Side-chain swaps in a minibinder against a Bacillota phosphatase-domain protein

The target was a phosphotyrosine protein phosphatase I domain-containing protein from Bacillota.

Target sequence: MIRIKLLFICSRNKWRSLTAETIFQGVGGHEVRSAGTEEYARIKVNEGHVGWADLIFAMEKKHVRRLQDRFSHALINKKVICLHIPDDYGYMDEDLIGLLQSGVSEYIEVSEYDTGRKRVSKNGAAL

Starting minibinder sequence: QFKYKFTPEQLELMRELRAYVVKNDLSDAKARIKNDYMRAIIRSGDTAEAERLYQEGMAALKQ

In silico complex, binder last:
Amino acid sequence: MIRIKLLFICSRNKWRSLTAETIFQGVGGHEVRSAGTEEYARIKVNEGHVGWADLIFAMEKKHVRRLQDRFSHALINKKVICLHIPDDYGYMDEDLIGLLQSGVSEYIEVSEYDTGRKRVSKNGAAL
Amino acid sequence: QFKYKFTPEQLELMRELRAYVVKNDLSDAKARIKNDYMRAIIRSGDTAEAERLYQEGMAALKQ
């Protein structure tokens, strides 16, 4: 099993990215952190977060742009994936959880139930 | 408690809507439309309804 360090990014780190951290914590042996791009986020993303991550998931295109604008050097050789999940969900919303599982499962193994088959991500760059 | 499970058919339709957004580099506003249909597919009660919702979502994304 390949262990991956996952970073989830949204604006405020109160709902979408925090939910992702909660549901994926320890899944498949992966390490998970979350942060926000806004000044008053629960945890504001910094260079340490970006350097730590093997794979970065952003909720919207604007978050991808903010990361690229602020951390361009640290993002060299880092994969940033946009999940395209809008700011319409509270913490641990059941629909949000489904959207997170659907999007993330394209890149790493997060649940045996989503395909009926066991899979292990070979590397995130292939997707 | 959370639902971590989808039928293979629901998952495929959700993935196809997302793939269209990614392939066409659609705006965050269009991604909201895609997301609304993905939510409806999650909640659908049968395969025929899920397929109808998928087709409707694809049409909305193409406008």

All structures and binding effects described here are model predictions, and experiments might show something different.

The first variant, Phe2Met in the binder's N-terminal loop, was computed to be highly unfavorable relative to the starting baseline. Phe2 had rested against target Met92 and Ile97, whereas the variant could not be placed reliably. In this setting, a flexible methionine may have been a poor substitute for the rigid ring.

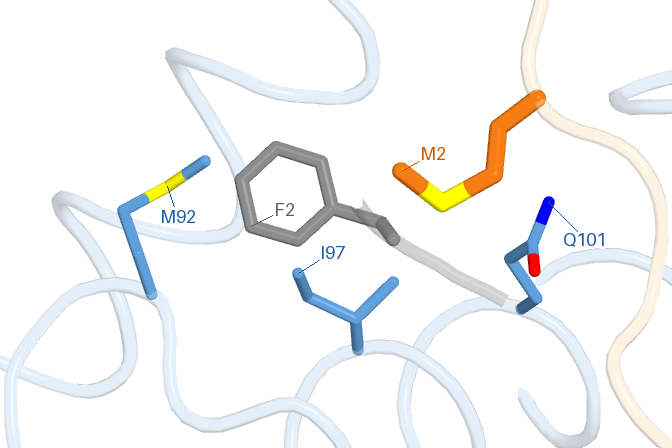
Phe2Met laid onto the baseline pose, with the old side chain in gray, the new one in orange, and target Met92, Ile97 and Gln101 in blue. The close-ups each come from a single predicted structure, whose polar contacts are dashed; the text goes by what most predictions agree on, which may be fewer bonds.

With Asp28Glu in helix 2, predicted affinity decreased sharply. Asp28 had hydrogen-bonded to the backbone of target Lys61 and Lys62 while lying against the like-charged Glu60. The variant had no dependable pose, but the extra methylene could have misaligned those bonds without relieving the repulsion.

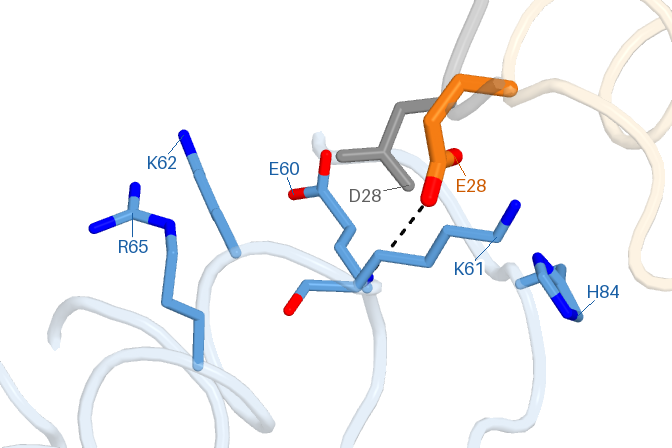
Asp28Glu with target Glu60, Lys61, Lys62, Arg65 and His84.

Arg18Met, in helix 1, made the modelled interaction much weaker. Arginine had formed a salt bridge with target Glu106 and hydrogen bonds to Tyr107 and the Cys82 backbone. Methionine instead lay against target Leu83 and Gly103 in a shifted pose, and binder Asp28 lost its hold on target Lys61. Nonpolar packing apparently could not replace the guanidinium group's interactions.

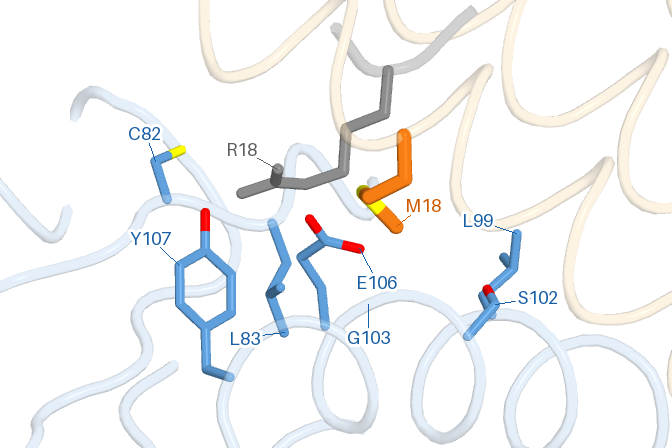
Arg18Met with target Cys82, Leu83, Gly103, Glu106 and Tyr107.

Together, the helix 1 swaps Arg15Gln and Arg18Leu were expected to reduce affinity greatly. Arg15 had hydrogen-bonded to target Ser105 and paired with Asp114, although it also sat near the positive Arg119. Neither replacement could form a salt bridge, and no reliable complex emerged. The separate costs of the swaps were unresolved.

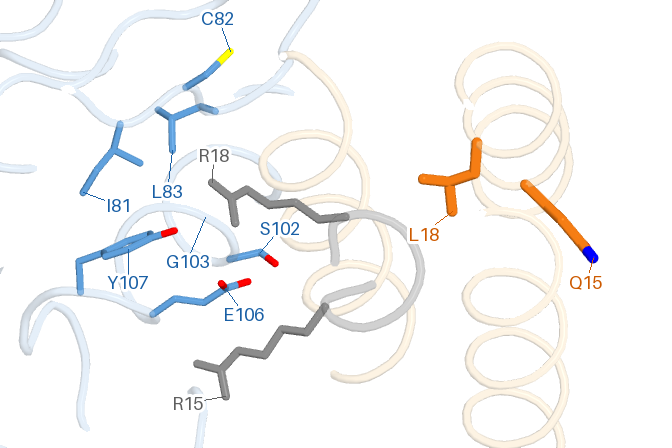
Arg15Gln and Arg18Leu laid onto the baseline pose, near target Cys82, Ser102, Glu106 and Tyr107.

A variant combining the loop swaps Lys3Thr and Asp25Glu was predicted to be strongly deleterious. Lys3 had only grazed target Gln101, while Asp25, between the helices, had held target Lys61 through a salt bridge and a backbone hydrogen bond. The longer acid may have fitted poorly, but the pose was uncertain and either swap could have been responsible.

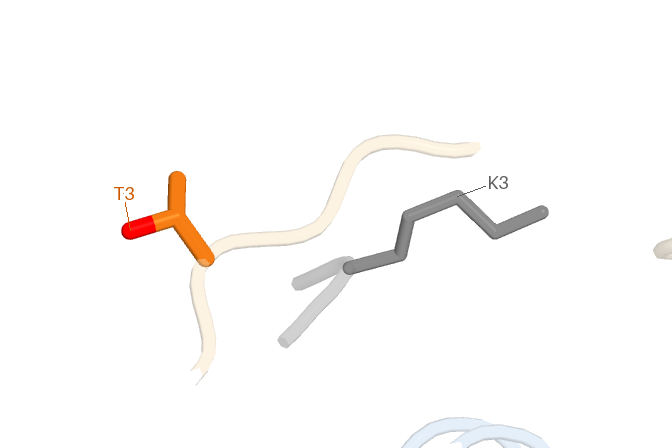
Lys3Thr laid onto the baseline pose, with no target residue near enough to draw.

Predicted affinity also decreased steeply with Lys5Ala in the N-terminal loop. Lys5 had made no persistent contact with the target, yet the variant lacked a well-defined binding mode. The contacts did not explain this result.

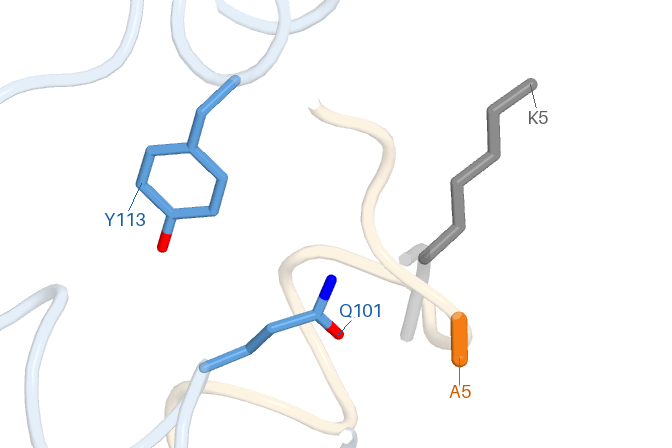
Lys5Ala with target Gln101 and Tyr113.

Phe2Ile, in the same loop, was computed to be very unfavorable. No trustworthy arrangement replaced the ring's packing against target Met92 and Ile97. Isoleucine is also nonpolar but branches close to the backbone, suggesting that hydrophobicity alone was insufficient here.

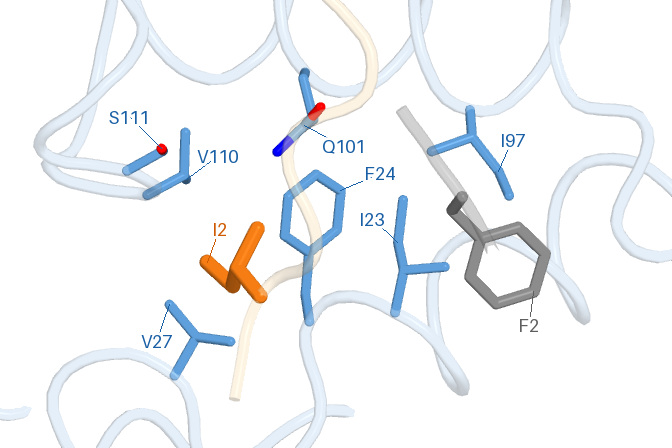
Phe2Ile laid onto the baseline pose, near target Phe24, Val27, Ile97 and Gln101.

The paired helix 2 swaps Arg39Val and Arg43Lys were expected to enhance affinity, and this variant became the baseline. Arg39 had lain against target Tyr89 and formed a salt bridge with Asp95. Valine instead touched target Asp95 and Leu99, while Lys43 preserved the Asp95 salt bridge that Arg43 had made. A compact nonpolar group beside the leucine, with a nearby cation for the acid, plausibly suited this patch, although neither swap was tested alone. The pose also shifted: binder Phe2 left target Met92 and gained Phe24, Val27 and Gln101, while binder Asp25 lost its backbone hydrogen bond to target Lys61.

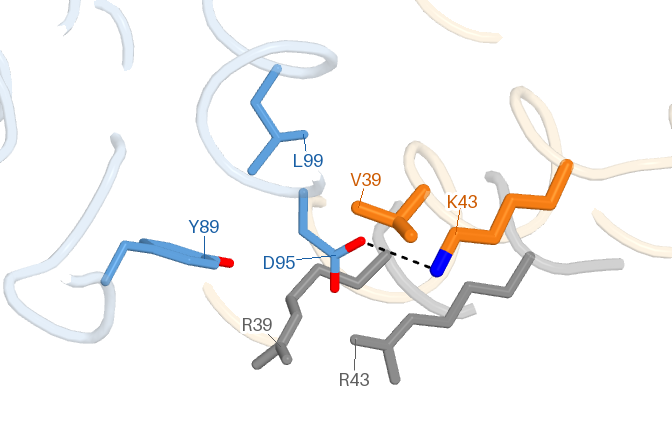
Arg39Val and Arg43Lys with target Tyr89, Asp95 and Leu99.

With Val22Gln in helix 1, the modelled interaction got stronger, and the swap was carried forward. Valine had scarcely reached target His84, whereas the longer, polar glutamine hydrogen-bonded to it, which probably accounted for the gain. Meanwhile, binder Arg18 settled against target Gly103 and gave up its hydrogen bonds to Cys82 and Tyr107, but stayed paired with Glu106.

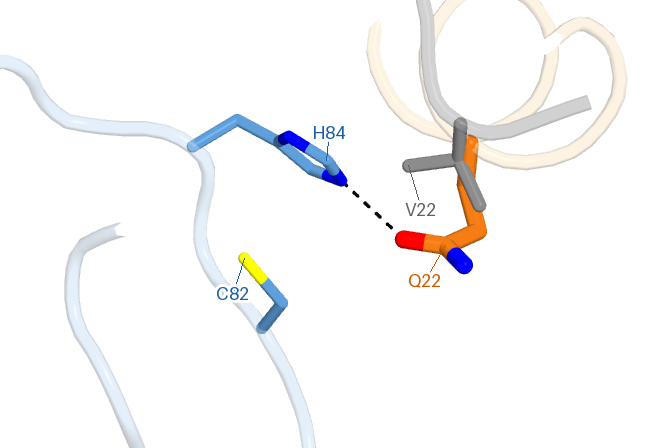
Val22Gln with target Cys82 and His84.

Arg18Leu, made alone on this baseline, was predicted to be severely deleterious. Leucine could not reproduce the arginine's salt bridge to target Glu106, and the binder's placement became uncertain. As with methionine, a nonpolar side chain seemed ill suited to this acidic partner.

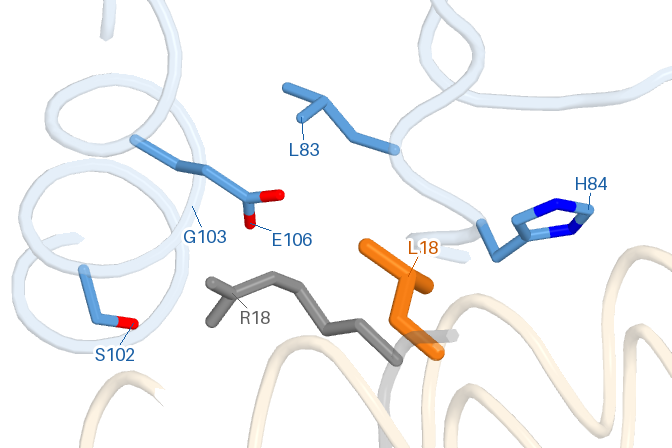
Arg18Leu laid onto the baseline pose, near target Leu83, Gly103 and Glu106.

Asn35Glu in helix 2 caused a large decrease in predicted affinity. Asparagine had hydrogen-bonded to the backbone of target His84 and touched Leu99. In a shifted pose, glutamate met target Pro86 and hydrogen-bonded to Tyr89, but also approached the negative Asp88, and binder Lys34 lost its bond to the target Leu83 backbone. Charge repulsion and lost backbone bonds likely outweighed the new contacts.

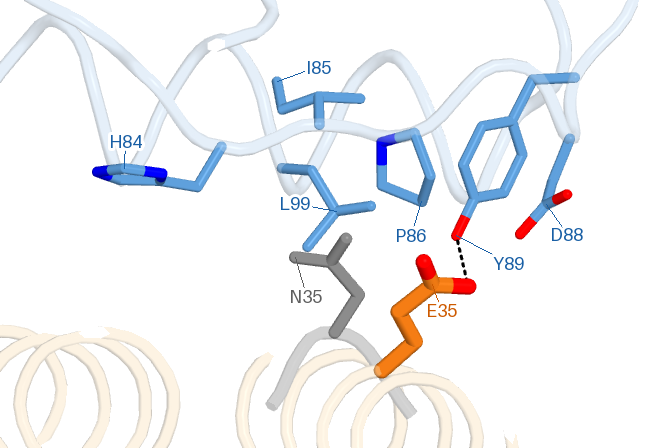
Asn35Glu with target His84, Pro86, Asp88, Tyr89 and Leu99.

Met38Arg, a turn further along helix 2, was computed to be highly unfavorable. Methionine had sat against target Leu99, and the variant had no credible pose. Placing a charge against this hydrophobic surface probably carried a desolvation cost.

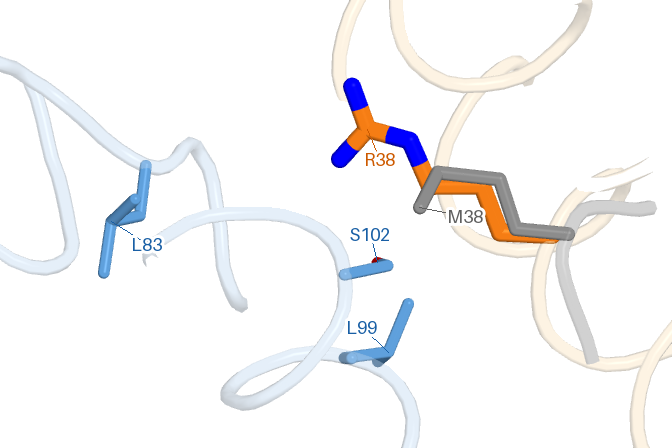
Met38Arg with target Leu83, Leu99 and Ser102.

Asp25Asn, in the loop between the helices, was predicted to be roughly neutral and was not retained. The salt bridge to target Lys61 became a hydrogen bond to the same residue. A polar group of similar size therefore seemed adequate, even without a charge.

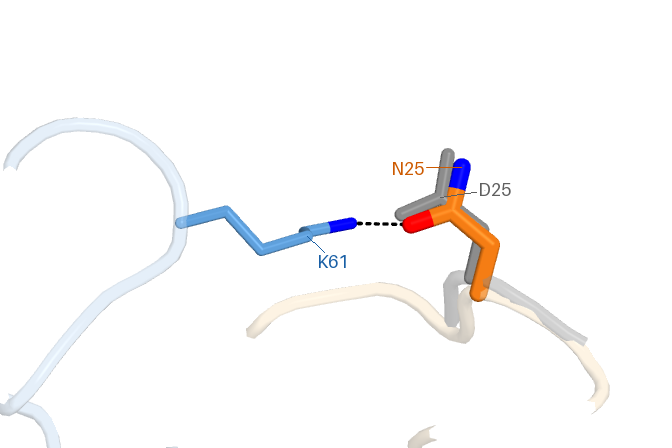
Asp25Asn with target Lys61.

The modelled interaction got far weaker with Asn35His. The binder adopted a different pose, in which histidine contacted and hydrogen-bonded to target Tyr91 in place of the asparagine's partners, His84 and Leu99. Taken with the glutamate result, this suggested that a small amide fitted best beside the target backbone.

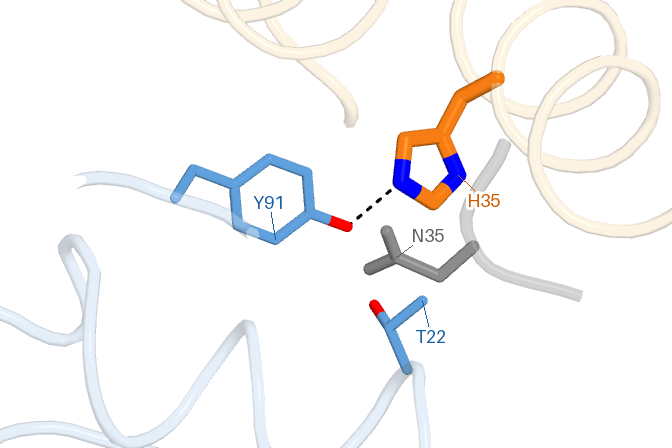
Asn35His with the baseline binder laid onto the new pose, near target Thr22 and Tyr91.

Arg18Lys was expected to reduce affinity substantially. Lysine kept the positive charge with which arginine had engaged target Glu106, yet the variant could not be positioned with confidence. Charge alone thus appeared insufficient, and arginine's longer reach or broad, planar head may have mattered.

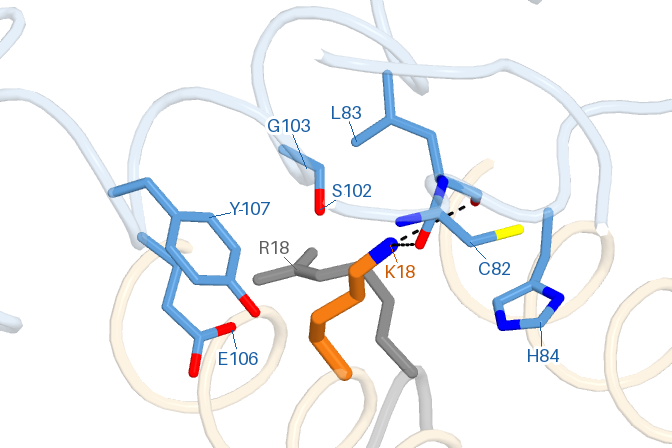
Arg18Lys with target Cys82, Gly103, Glu106 and Tyr107.

When Phe2Met was repeated on the current baseline, predicted affinity increased, and the swap was kept. Phe2 by then lay against target Phe24, Val27, Gln101 and Val110, of which methionine retained Phe24 and Gln101. These contacts did not themselves explain the gain. The reversal from the first variant may have reflected the loop's new surroundings, where a flexible side chain could perhaps settle more easily than a ring.

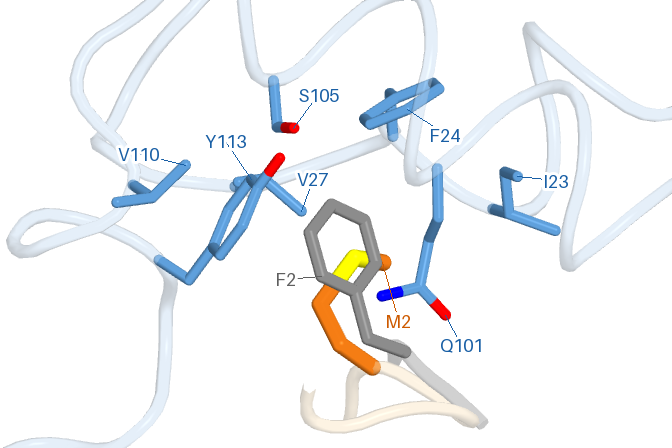
Phe2Met with target Phe24, Val27, Gln101 and Val110.

Combining Arg18Leu with Asn35Leu was predicted to be strongly deleterious. The swaps removed the groups that had paired with target Glu106 and bonded to the His84 backbone, and no reliable pose remained. Because Arg18Leu had been so damaging alone, little could be inferred about Asn35Leu.

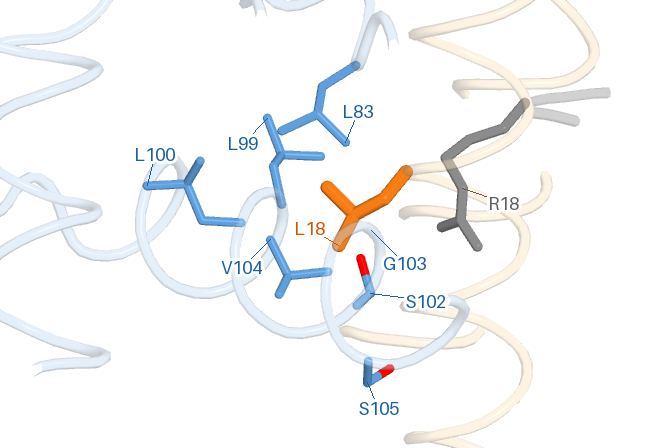
Arg18Leu laid onto the baseline pose, near target Leu83, Leu99, Ser102 and Gly103.

Lys3Asn together with Arg18Leu was computed to be very unfavorable. Lys3, peripheral at the start, now formed a salt bridge with target Glu94, lay along Ile97 and bonded through its own backbone to Gln101. The variant's placement was uncertain. Losing the lysine's charge may have hurt, but the loss of Arg18 could have sufficed.

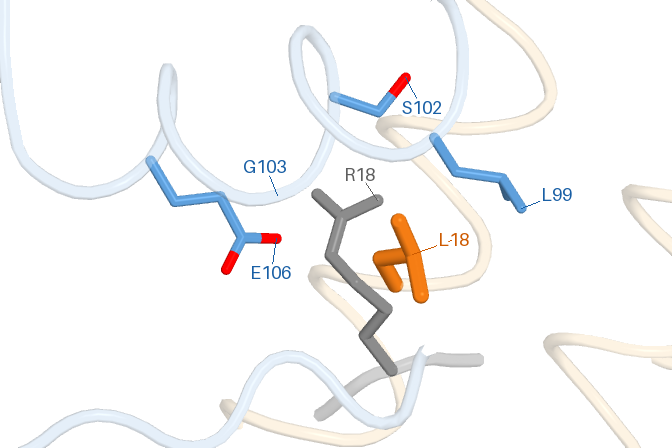
Arg18Leu with target Leu99, Ser102, Gly103 and Glu106.

The best design overall carried Phe2Met, Val22Gln, Arg39Val and Arg43Lys. Its interface was modelled with confidence, and its predicted affinity was far higher than that of the starting design.

Final sequence: QMKYKFTPEQLELMRELRAYVQKNDLSDAKARIKNDYMVAIIKSGDTAEAERLYQEGMAALKQ

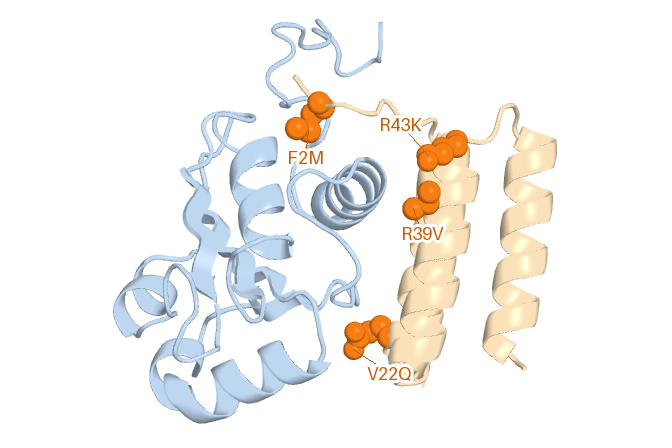
The whole final complex, with the target in pale blue, the binder in pale orange and the side chains that differ from the start as orange spheres.

The predictions favored a binder with arginine at position 18 facing target Glu106, asparagine at 35 against the target His84 backbone, and glutamine at 22 reaching the same histidine. Around target Leu99 and Gly98 they favored nonpolar side chains, supplied by binder Met38, Val39 and the unvaried Ile42, with a cation at 43 for target Asp95, though Val39 and Lys43 were supported only as a pair. Either aspartate or asparagine at binder position 25 suited target Lys61, and methionine at position 2 was preferred only once that residue lay by target Phe24. The predictions disfavored every tested replacement of binder Arg18, including lysine, as well as glutamate or histidine at 35 and arginine at 38. In the starting background, they also argued against a longer acid at 28, isoleucine at 2 and alanine at 5.